Substitutions in a minibinder against a Calditrichota rubrerythrin diiron-binding domain-containing protein

Target sequence: MKTISDLIDTAIMQEGEAQALYRQGAKLVKDKNAKQFFRKLADEEIRHEATLVNIKETQLYDLSIPIKDTTILKKAGQSHGKNKPQEIAKIKSAADVLKMALKREYTAEMFYKAAGDAMKNKELKTLFKNLAKEEQVHHREVEKLYNLLMGKMGKEL

Starting binder, 66 residues: MSARERLRAFLLRIDFRLFYFFYRFERYAKYYAEETGDPFAPIFASLGYRFRKFVQRIFRRLLRAL

The predicted pose of the binder on its target:
């Protein structure tokens, strides 16, 4: 994995995993507002995946350009297969989904920031920078829901 | 931004909006098939995807010129 194309392929895989994670979260909660929140996040991650796939399909950019710093790809590869949709479907706790989502959103923000820094093409740089900002927003939203869930569990206990 | 750059940005937005509509539709057809066992939703979504590809060839030729 050493080109812009490889970076995009890694990102596409991770966006699919995020969709599975948020769809699992939606299955596990009973509160209609929380369920809708998870569904909204899953839908937004479809748009992120579409953005990345569209970059490749348009053929407007040279994606064969090598990436000098492969650290971001190695970190992404360390997802350990536990983020595969089949393994995500086995998660039984909404709190565990949210814990994984916090890590995922922070890692995704850092990944997209580094991807943007690695791009020389202005359109690709802007595109990755915007994805990083969106993942930062998602991290804050997930954090708010996680804290609300933990507060409600504390009250009920 | 020049007029050419504004036109390119506009066409890129239209290209993505059309692509995303069919991409999202195909994704939800897949989810529906997984939940229900219906084999036909993904087939219909694939037809829309191919039609979309045909339409976008014109836009993408213009985009490559800009």

The site centred on a helical stretch of the target from D43 to T58, where I46, A50 and V53 offered a nonpolar surface among the acids D43, E49 and E57. It extended to the loop at Q59 to Y61 and to Q19, R23 and E123. Binder helix 1 laid aromatic and charged side chains across the site, while helix 2 met the end around target E57 and L60.

All structures and outcomes were computed, not measured, with each effect judged by comparing predicted interfaces. Each round altered the best binder so far, called the incumbent.

Round 1. Y31->I was paired with F51->I. Binder Y31 had hydrogen-bonded to target Q19 and rested against R23, while binder F51 had no steady target contact. The pair appeared to boost predicted binding and became the incumbent. I31 still touched target R23, but the hydrogen bond disappeared, as did the salt bridge from binder E35 to target R23. Binder I51 stayed off the interface. The contacts did not explain the gain.

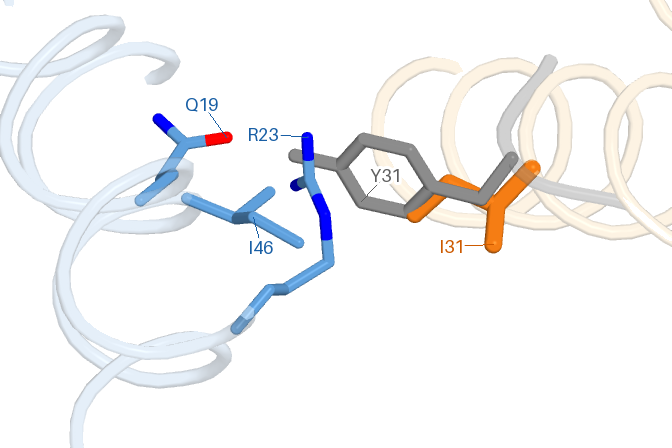
Binder Y31->I near target Q19, R23 and I46, with the old side chain gray, the new one orange and target residues blue. Throughout, dashed lines are the polar contacts of just the one model drawn; the text follows the consensus of the predictions, so the two can differ.

Round 2. Y23->F came with L63->R. Y23 had covered target I46, E49, A50 and V53 and hydrogen-bonded to E49; binder L63 had leaned on target L60. With both introduced, the design became a far weaker predicted binder and was dropped. F23 kept the ring's packing, and R63 added a bond to the target T58 backbone. However, binder R8 lost target E123, and binder F16 lost target R47 and A50, suggesting that helix 1 had been partly unseated.

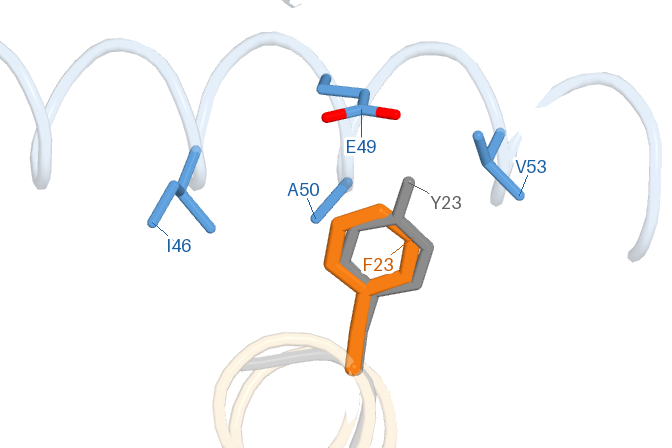
Binder Y23->F with target I46, E49, A50 and V53.

Round 3. Y23->F was tried with Q56->N. Y23 lay on the central patch, bonded to target E49, whereas binder Q56 had no lasting partner. For predicted binding the pair was beneficial, and it was carried forward. F23 kept the packing, N56 settled against target E57 and T58, and binder D15 and K53 gained polar links to target N54 and E57, respectively. Binder R60 traded its side-chain bonds for one to the target E57 backbone. The tyrosine hydroxyl seemed dispensable, making L63->R the likelier cause of the previous loss.

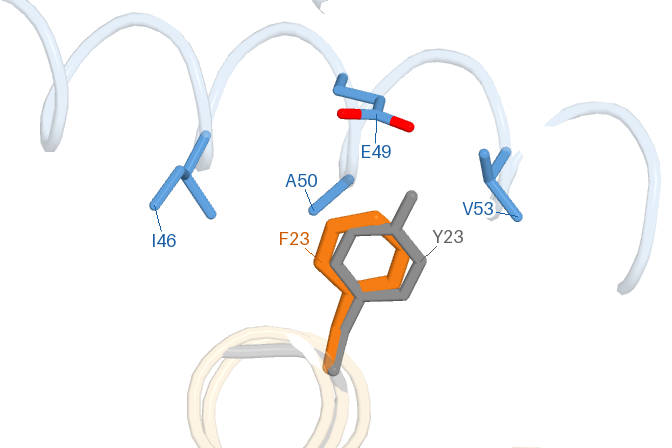
Binder Y23->F beside target I46, E49, A50 and V53.

Round 4. R8->Y and R64->D replaced arginines that had, respectively, formed a salt bridge with target E123 and bonded to the target Q59 backbone. In silico, affinity declined sharply relative to the incumbent. Y8 only grazed target L60, and D64 held no steady contact. Losing polar anchors at both ends of the binder's chain probably mattered, though their shares could not be separated.

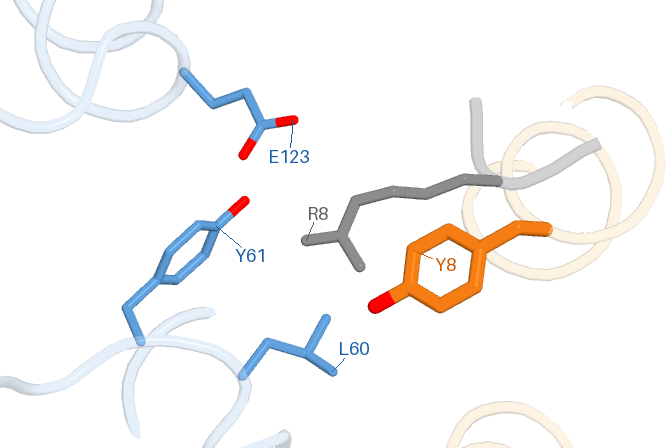
Binder R8->Y with target L60, Y61 and E123.

Round 5. D15->G accompanied the reversion I31->Y. D15 had hydrogen-bonded to target N54, and I31 had touched target R23. In this model, the pair left the binder no better or worse at binding, so the incumbent stayed. G15 made no contact, but Y31 regained target Q19 and binder E35 regained target R23, while binder N56 bonded to target N54 and E57. The changes may have cancelled, or both may have mattered little.

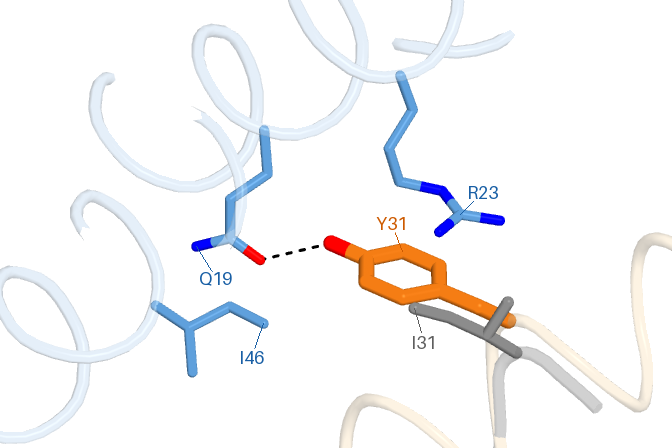
Binder I31->Y near target Q19, R23 and I46.

Round 6. F23->H was combined with L63->Y. F23 had spanned target I46, E49, A50 and V53, and L63 had met target L60. The substitutions appeared to compromise predicted binding. H23 hydrogen-bonded to target E49 but let go of I46 and V53; binder Y63 lay against target T58 and L60. A polar bond was probably poor compensation for nonpolar coverage, although Y63 may have contributed.

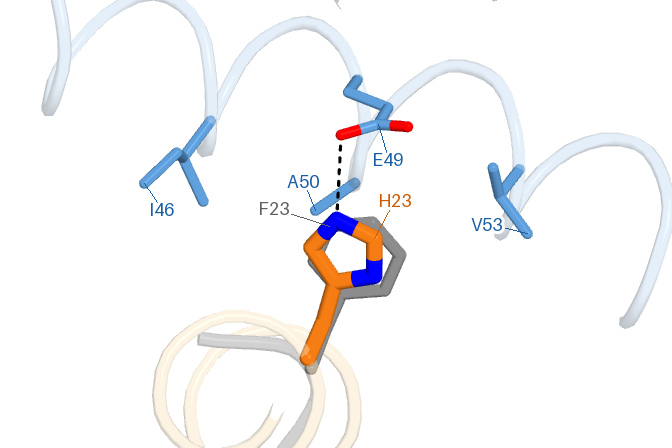
Binder F23->H with target I46, E49, A50 and V53.

Round 7. F16->R and Y20->D changed neighbouring rings on helix 1. F16 had contacted target R47, A50, T51 and N54, and Y20 had contacted target I46, R47 and A50. Once both were in place, modelled binding weakened. R16 merely brushed target N54, Y61 and L127, and D20 retained only target R47. Charged side chains seemed ill suited to covering the small nonpolar target residue A50.

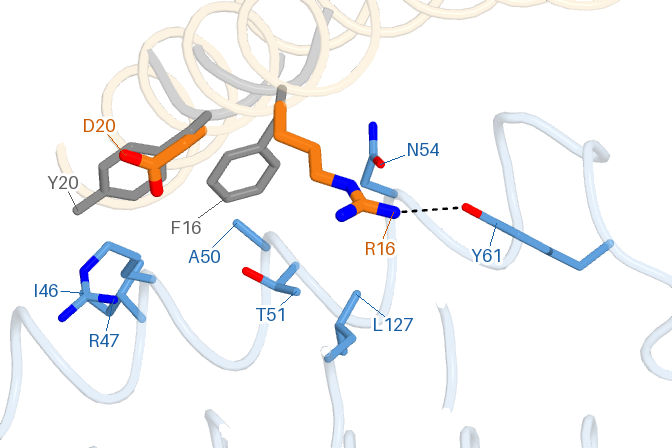
Binder F16->R and Y20->D with target I46, R47, A50, T51, N54, Y61 and L127.

Round 8. F23->G and L63->E altered the ring on the central patch and the leucine beside target L60. For predicted binding, this was severely detrimental. The binder could not be placed reliably, so no new contacts could be read. Glycine offers no side chain for packing and tends to destabilize helices, which could account for the loss, as could a charge beside the target's leucine.

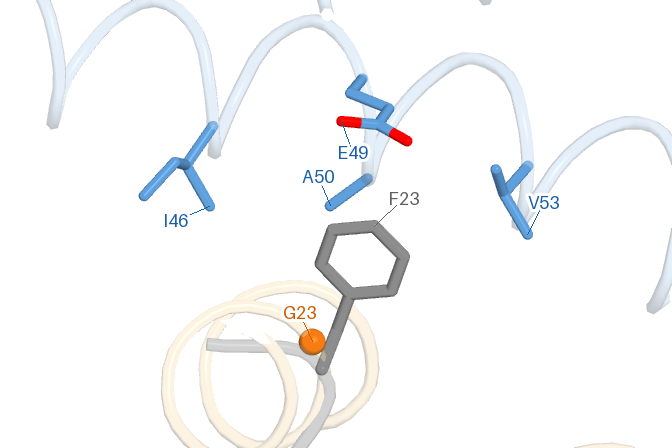
Binder F23->G, with the variant laid onto the earlier design's pose, near target I46, E49, A50 and V53.

Round 9. Y28->T came with K53->Y. Y28 had bonded to target D43 and touched I46, while binder K53 had paired with target E57. Computed affinity fell below the incumbent's. Neither new residue kept a steady contact, and binder R27 slipped off target I46. Threonine was probably too short to reach, and tyrosine lacked the charge that had suited the glutamate.

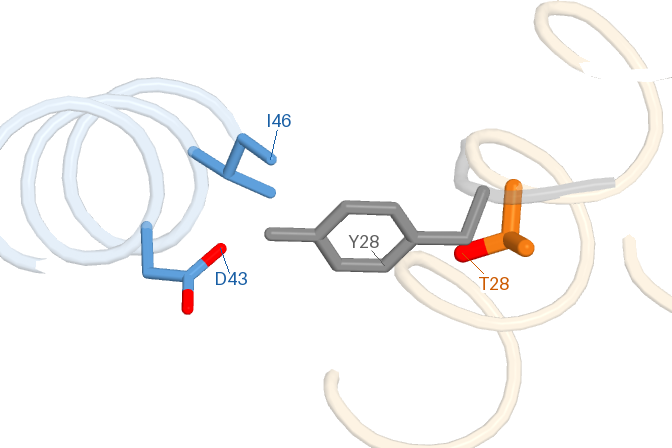
Binder Y28->T with target D43 and I46.

Round 10. L12->M was joined by R52->N. L12 had skimmed target L60, Y61 and E123, and R52 had formed a salt bridge with target E57. In the model, the pair left the design worse at binding. M12 remained marginal, N52 lost the bridge, and binder Y20 came off target A50. The missing charge pair seemed the simplest explanation, though it was not isolated.

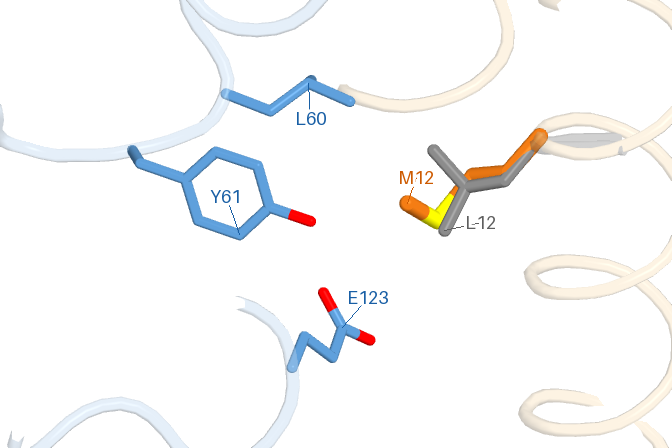
Binder L12->M near target L60, Y61 and E123.

Round 11. F16->Y and F19->Y each added a hydroxyl. F16 had rested on target R47, A50, T51 and N54, and F19 on target A50, V53 and N54. Predicted binding appeared to suffer. Y16 now touched only target N54 and L127, while Y19 bonded to target E57 but left V53. The hydroxyls apparently moved the rings away from surfaces that plain phenylalanine covered well.

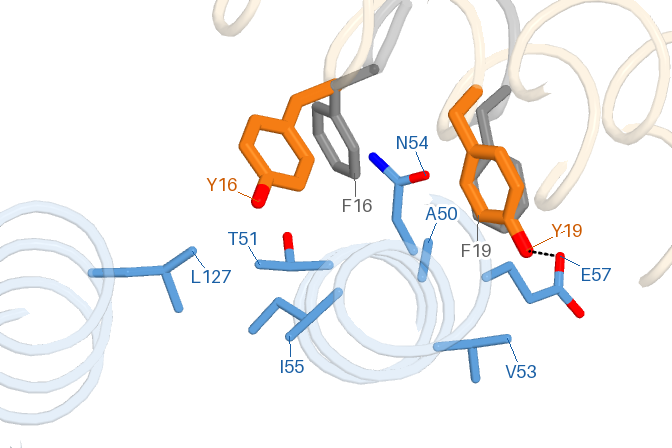
Binder F16->Y and F19->Y with target A50, T51, V53, N54, I55, E57 and L127.

Round 12. R52->H was paired with N56->K. R52 had bridged to target E57, and N56 had sat against target E57 and T58. With these introduced, the design became a weaker predicted binder. H52 had no stable partner, whereas K56 kept the packing and added a bond to target N54. As in round 10, the loss was consistent with a need for a long, positive side chain at binder position 52.

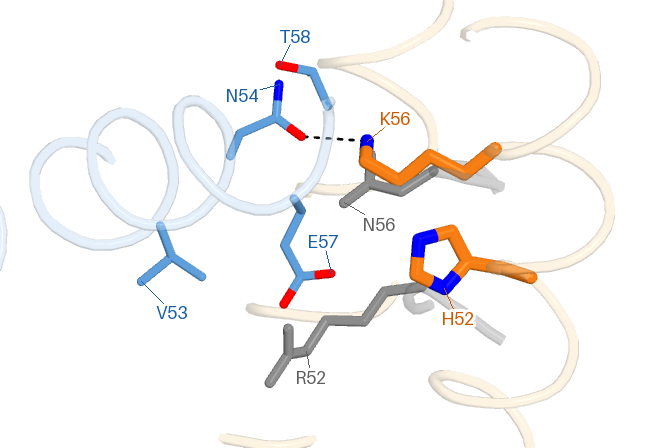
Binder N56->K and R52->H with target V53, N54, E57 and T58.

Round 13. F23->V and R64->L replaced the central ring and the arginine bonded to the target Q59 backbone. The pair was strongly detrimental to modelled binding. V23 reached only target A50, giving up I46, E49 and V53, and binder L64 moved against target L60. Nonpolar character alone seemed insufficient at binder position 23, where valine lacked a ring's reach, though the lost backbone bond may also have counted.

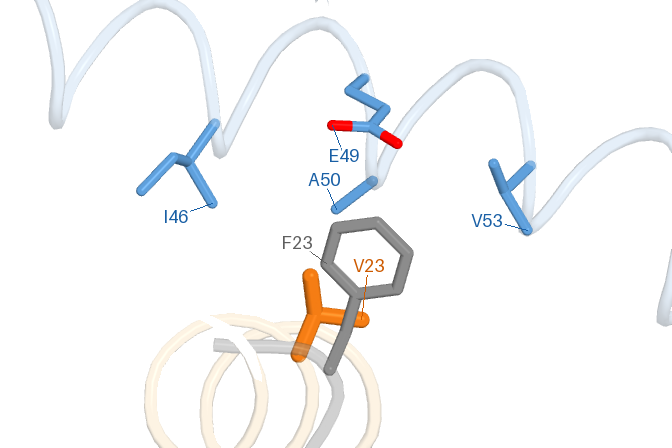
Binder F23->V with target I46, E49, A50 and V53.

Round 14. F19->Y came with R27->L. F19 had covered target A50, V53 and N54; binder R27 had bonded to target Q19, touched I46 and formed a salt bridge with E49. In silico, affinity dropped far below the incumbent's. The binder adopted a different pose, with Y19 on target K99 and L27 on target Y106 and M110. Since Y19 had not relocated the binder in round 11, the arginine's polar links probably helped fix its position.

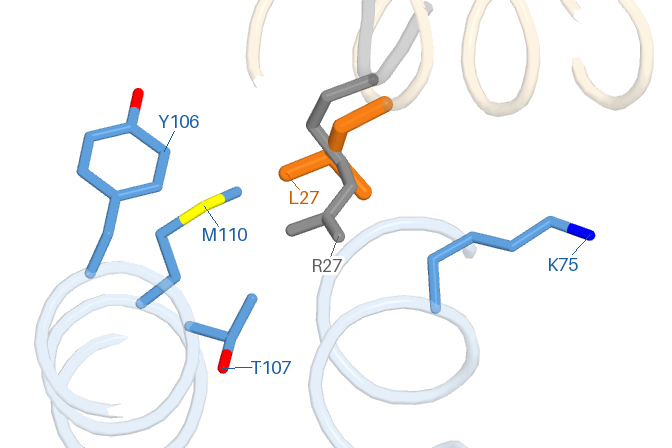
Binder R27->L, with the old binder laid onto the new pose, near target K75, Y106, T107 and M110.

Round 15. I31->E and L63->A changed residues that had leaned on target R23 and L60, respectively. In this model, they left the binder worse at binding. E31 hardly reached target R23 and formed no salt bridge despite the opposite charge. A63 still met target L60, but binder R60 lost its bond to the target E57 backbone. Thinner packing at the edges of the site was a plausible cause.

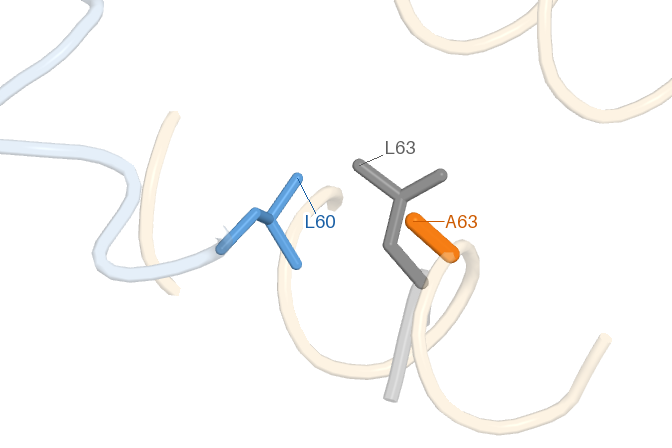
Binder L63->A beside target L60.

Round 16. Y20->L accompanied R27->K. Y20 had lain across target I46, R47 and A50, and R27 had engaged target Q19, I46 and E49. The pair appeared neutral for predicted binding, and the incumbent was retained. K27 reproduced the arginine's contacts, while L20 kept only target R47. This suggested that either long cation served at binder position 27, and that the ring at position 20 was not essential.

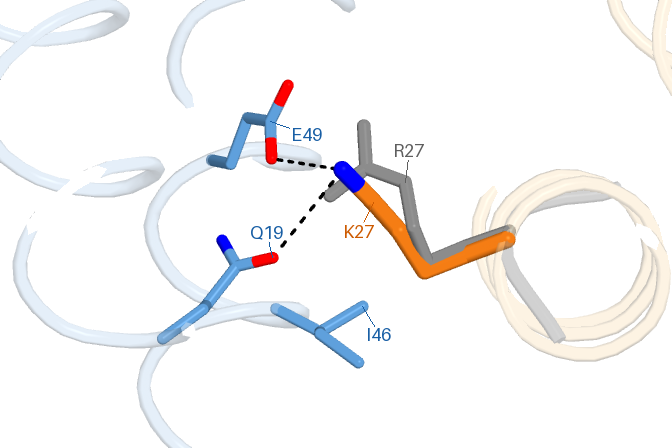
Binder R27->K with target Q19, I46 and E49.

Round 17. R8->H and R24->A replaced the salt-bridge partners of target E123 and D43, respectively. Once they were introduced, predicted binding became much weaker. H8 made only glancing contact with target E123, A24 had no steady partner, and binder Y20 lost target A50. Both charge pairs vanished together, so the result pointed to their joint importance without ranking them.

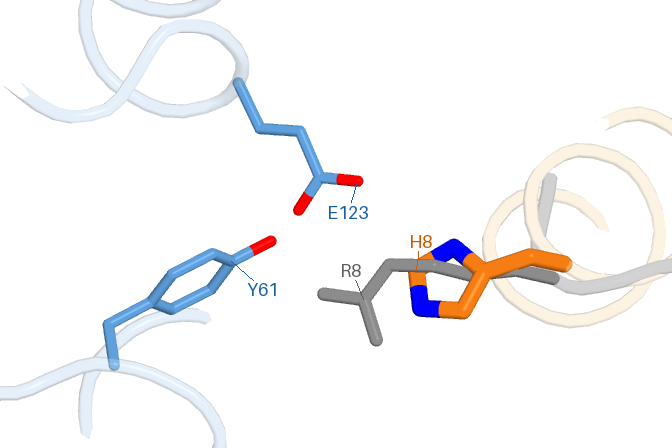
Binder R8->H with target Y61 and E123.

Round 18. R24->E was combined with R60->M. R24 had paired with target D43; binder R60 had bonded to the target E57 backbone and touched T58 and Q59. For modelled binding, the combination was detrimental. E24 put a negative charge close to target D43, and M60 rested on target T58 and L60 without the hydrogen bond. Binder R64 also lost target Q59. Repulsion and lost backbone bonds could both have contributed.

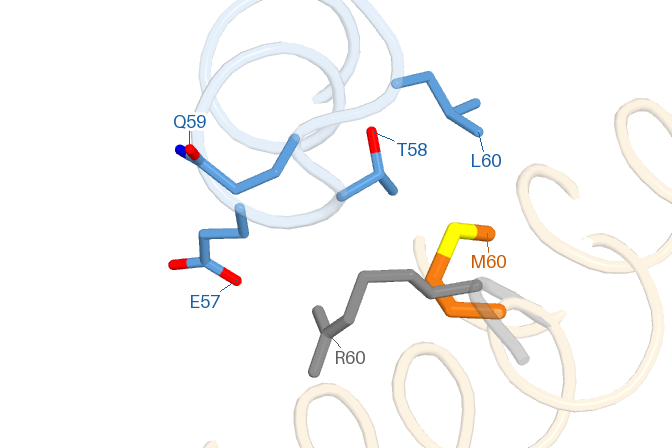
Binder R60->M with target E57, T58, Q59 and L60.

Round 19. R24->V and R60->L changed the same arginines, which had held target D43 and the stretch from E57 to Q59. Computed affinity declined steeply against the incumbent. V24 scarcely touched target I46, and the new leucine lay on target T58 and L60. Nonpolar contact apparently could not replace the arginines' polar bonds. The contacts did not explain why this pair fared worse than the one containing a charge reversal.

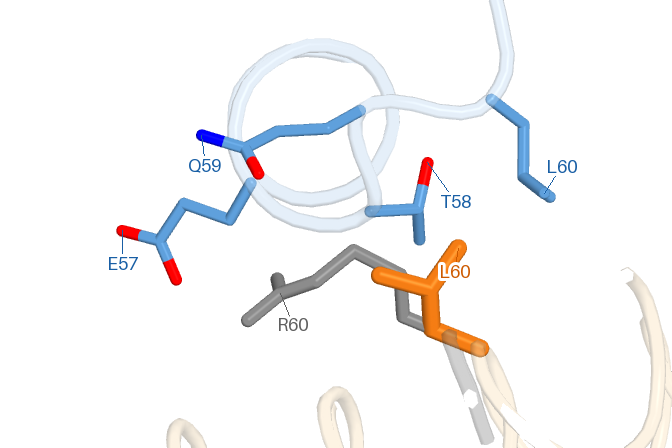
Binder R60->L with target E57, T58, Q59 and L60.

The best design was the incumbent from round 3, carrying Y23->F, Y31->I, F51->I and Q56->N. It was predicted to bind far better than the start, and its interface was modelled with confidence.

Final binder: MSARERLRAFLLRIDFRLFYFFFRFERYAKIYAEETGDPFAPIFASLGYRIRKFVNRIFRRLLRAL

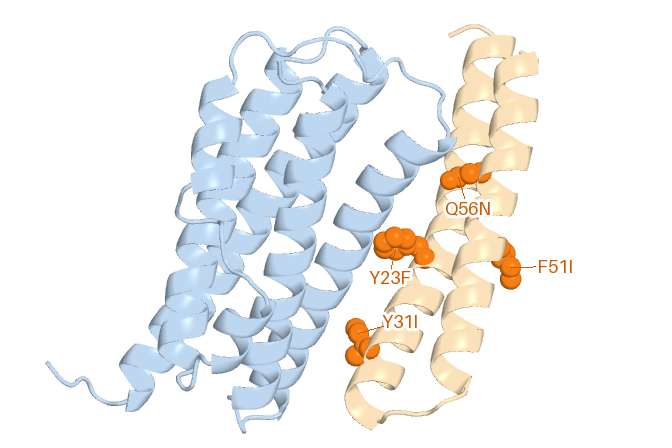
The whole final complex, with the target pale blue, the binder pale orange and side chains that differ from the start as orange spheres.

For this target, the predictions favored a nonpolar aromatic centre surrounded by positive charge, although paired substitutions left each position's role an inference. Phenylalanines at binder positions 16, 19 and 23 best covered the target helix around A50. Around them, the predictions favored long cations facing the target's acids: binder R8 to target E123, R24 to target D43, R27 or K27 to target E49, and R52 and K53 to target E57. Binder Y28 added a hydrogen bond to target D43. Toward the loop, binder N56 supplied packing, R60 and R64 bonded to the target backbone, and L63 met target L60. Binder positions 15, 20 and 31 allowed some variation.

The predictions argued against small or polar side chains at binder position 23, hydroxyls on both rings at 16 and 19, charge at 16 or 63, and an acid facing target D43. They also disfavored exchanging the interface arginines for uncharged residues, even where the replacement still touched the target.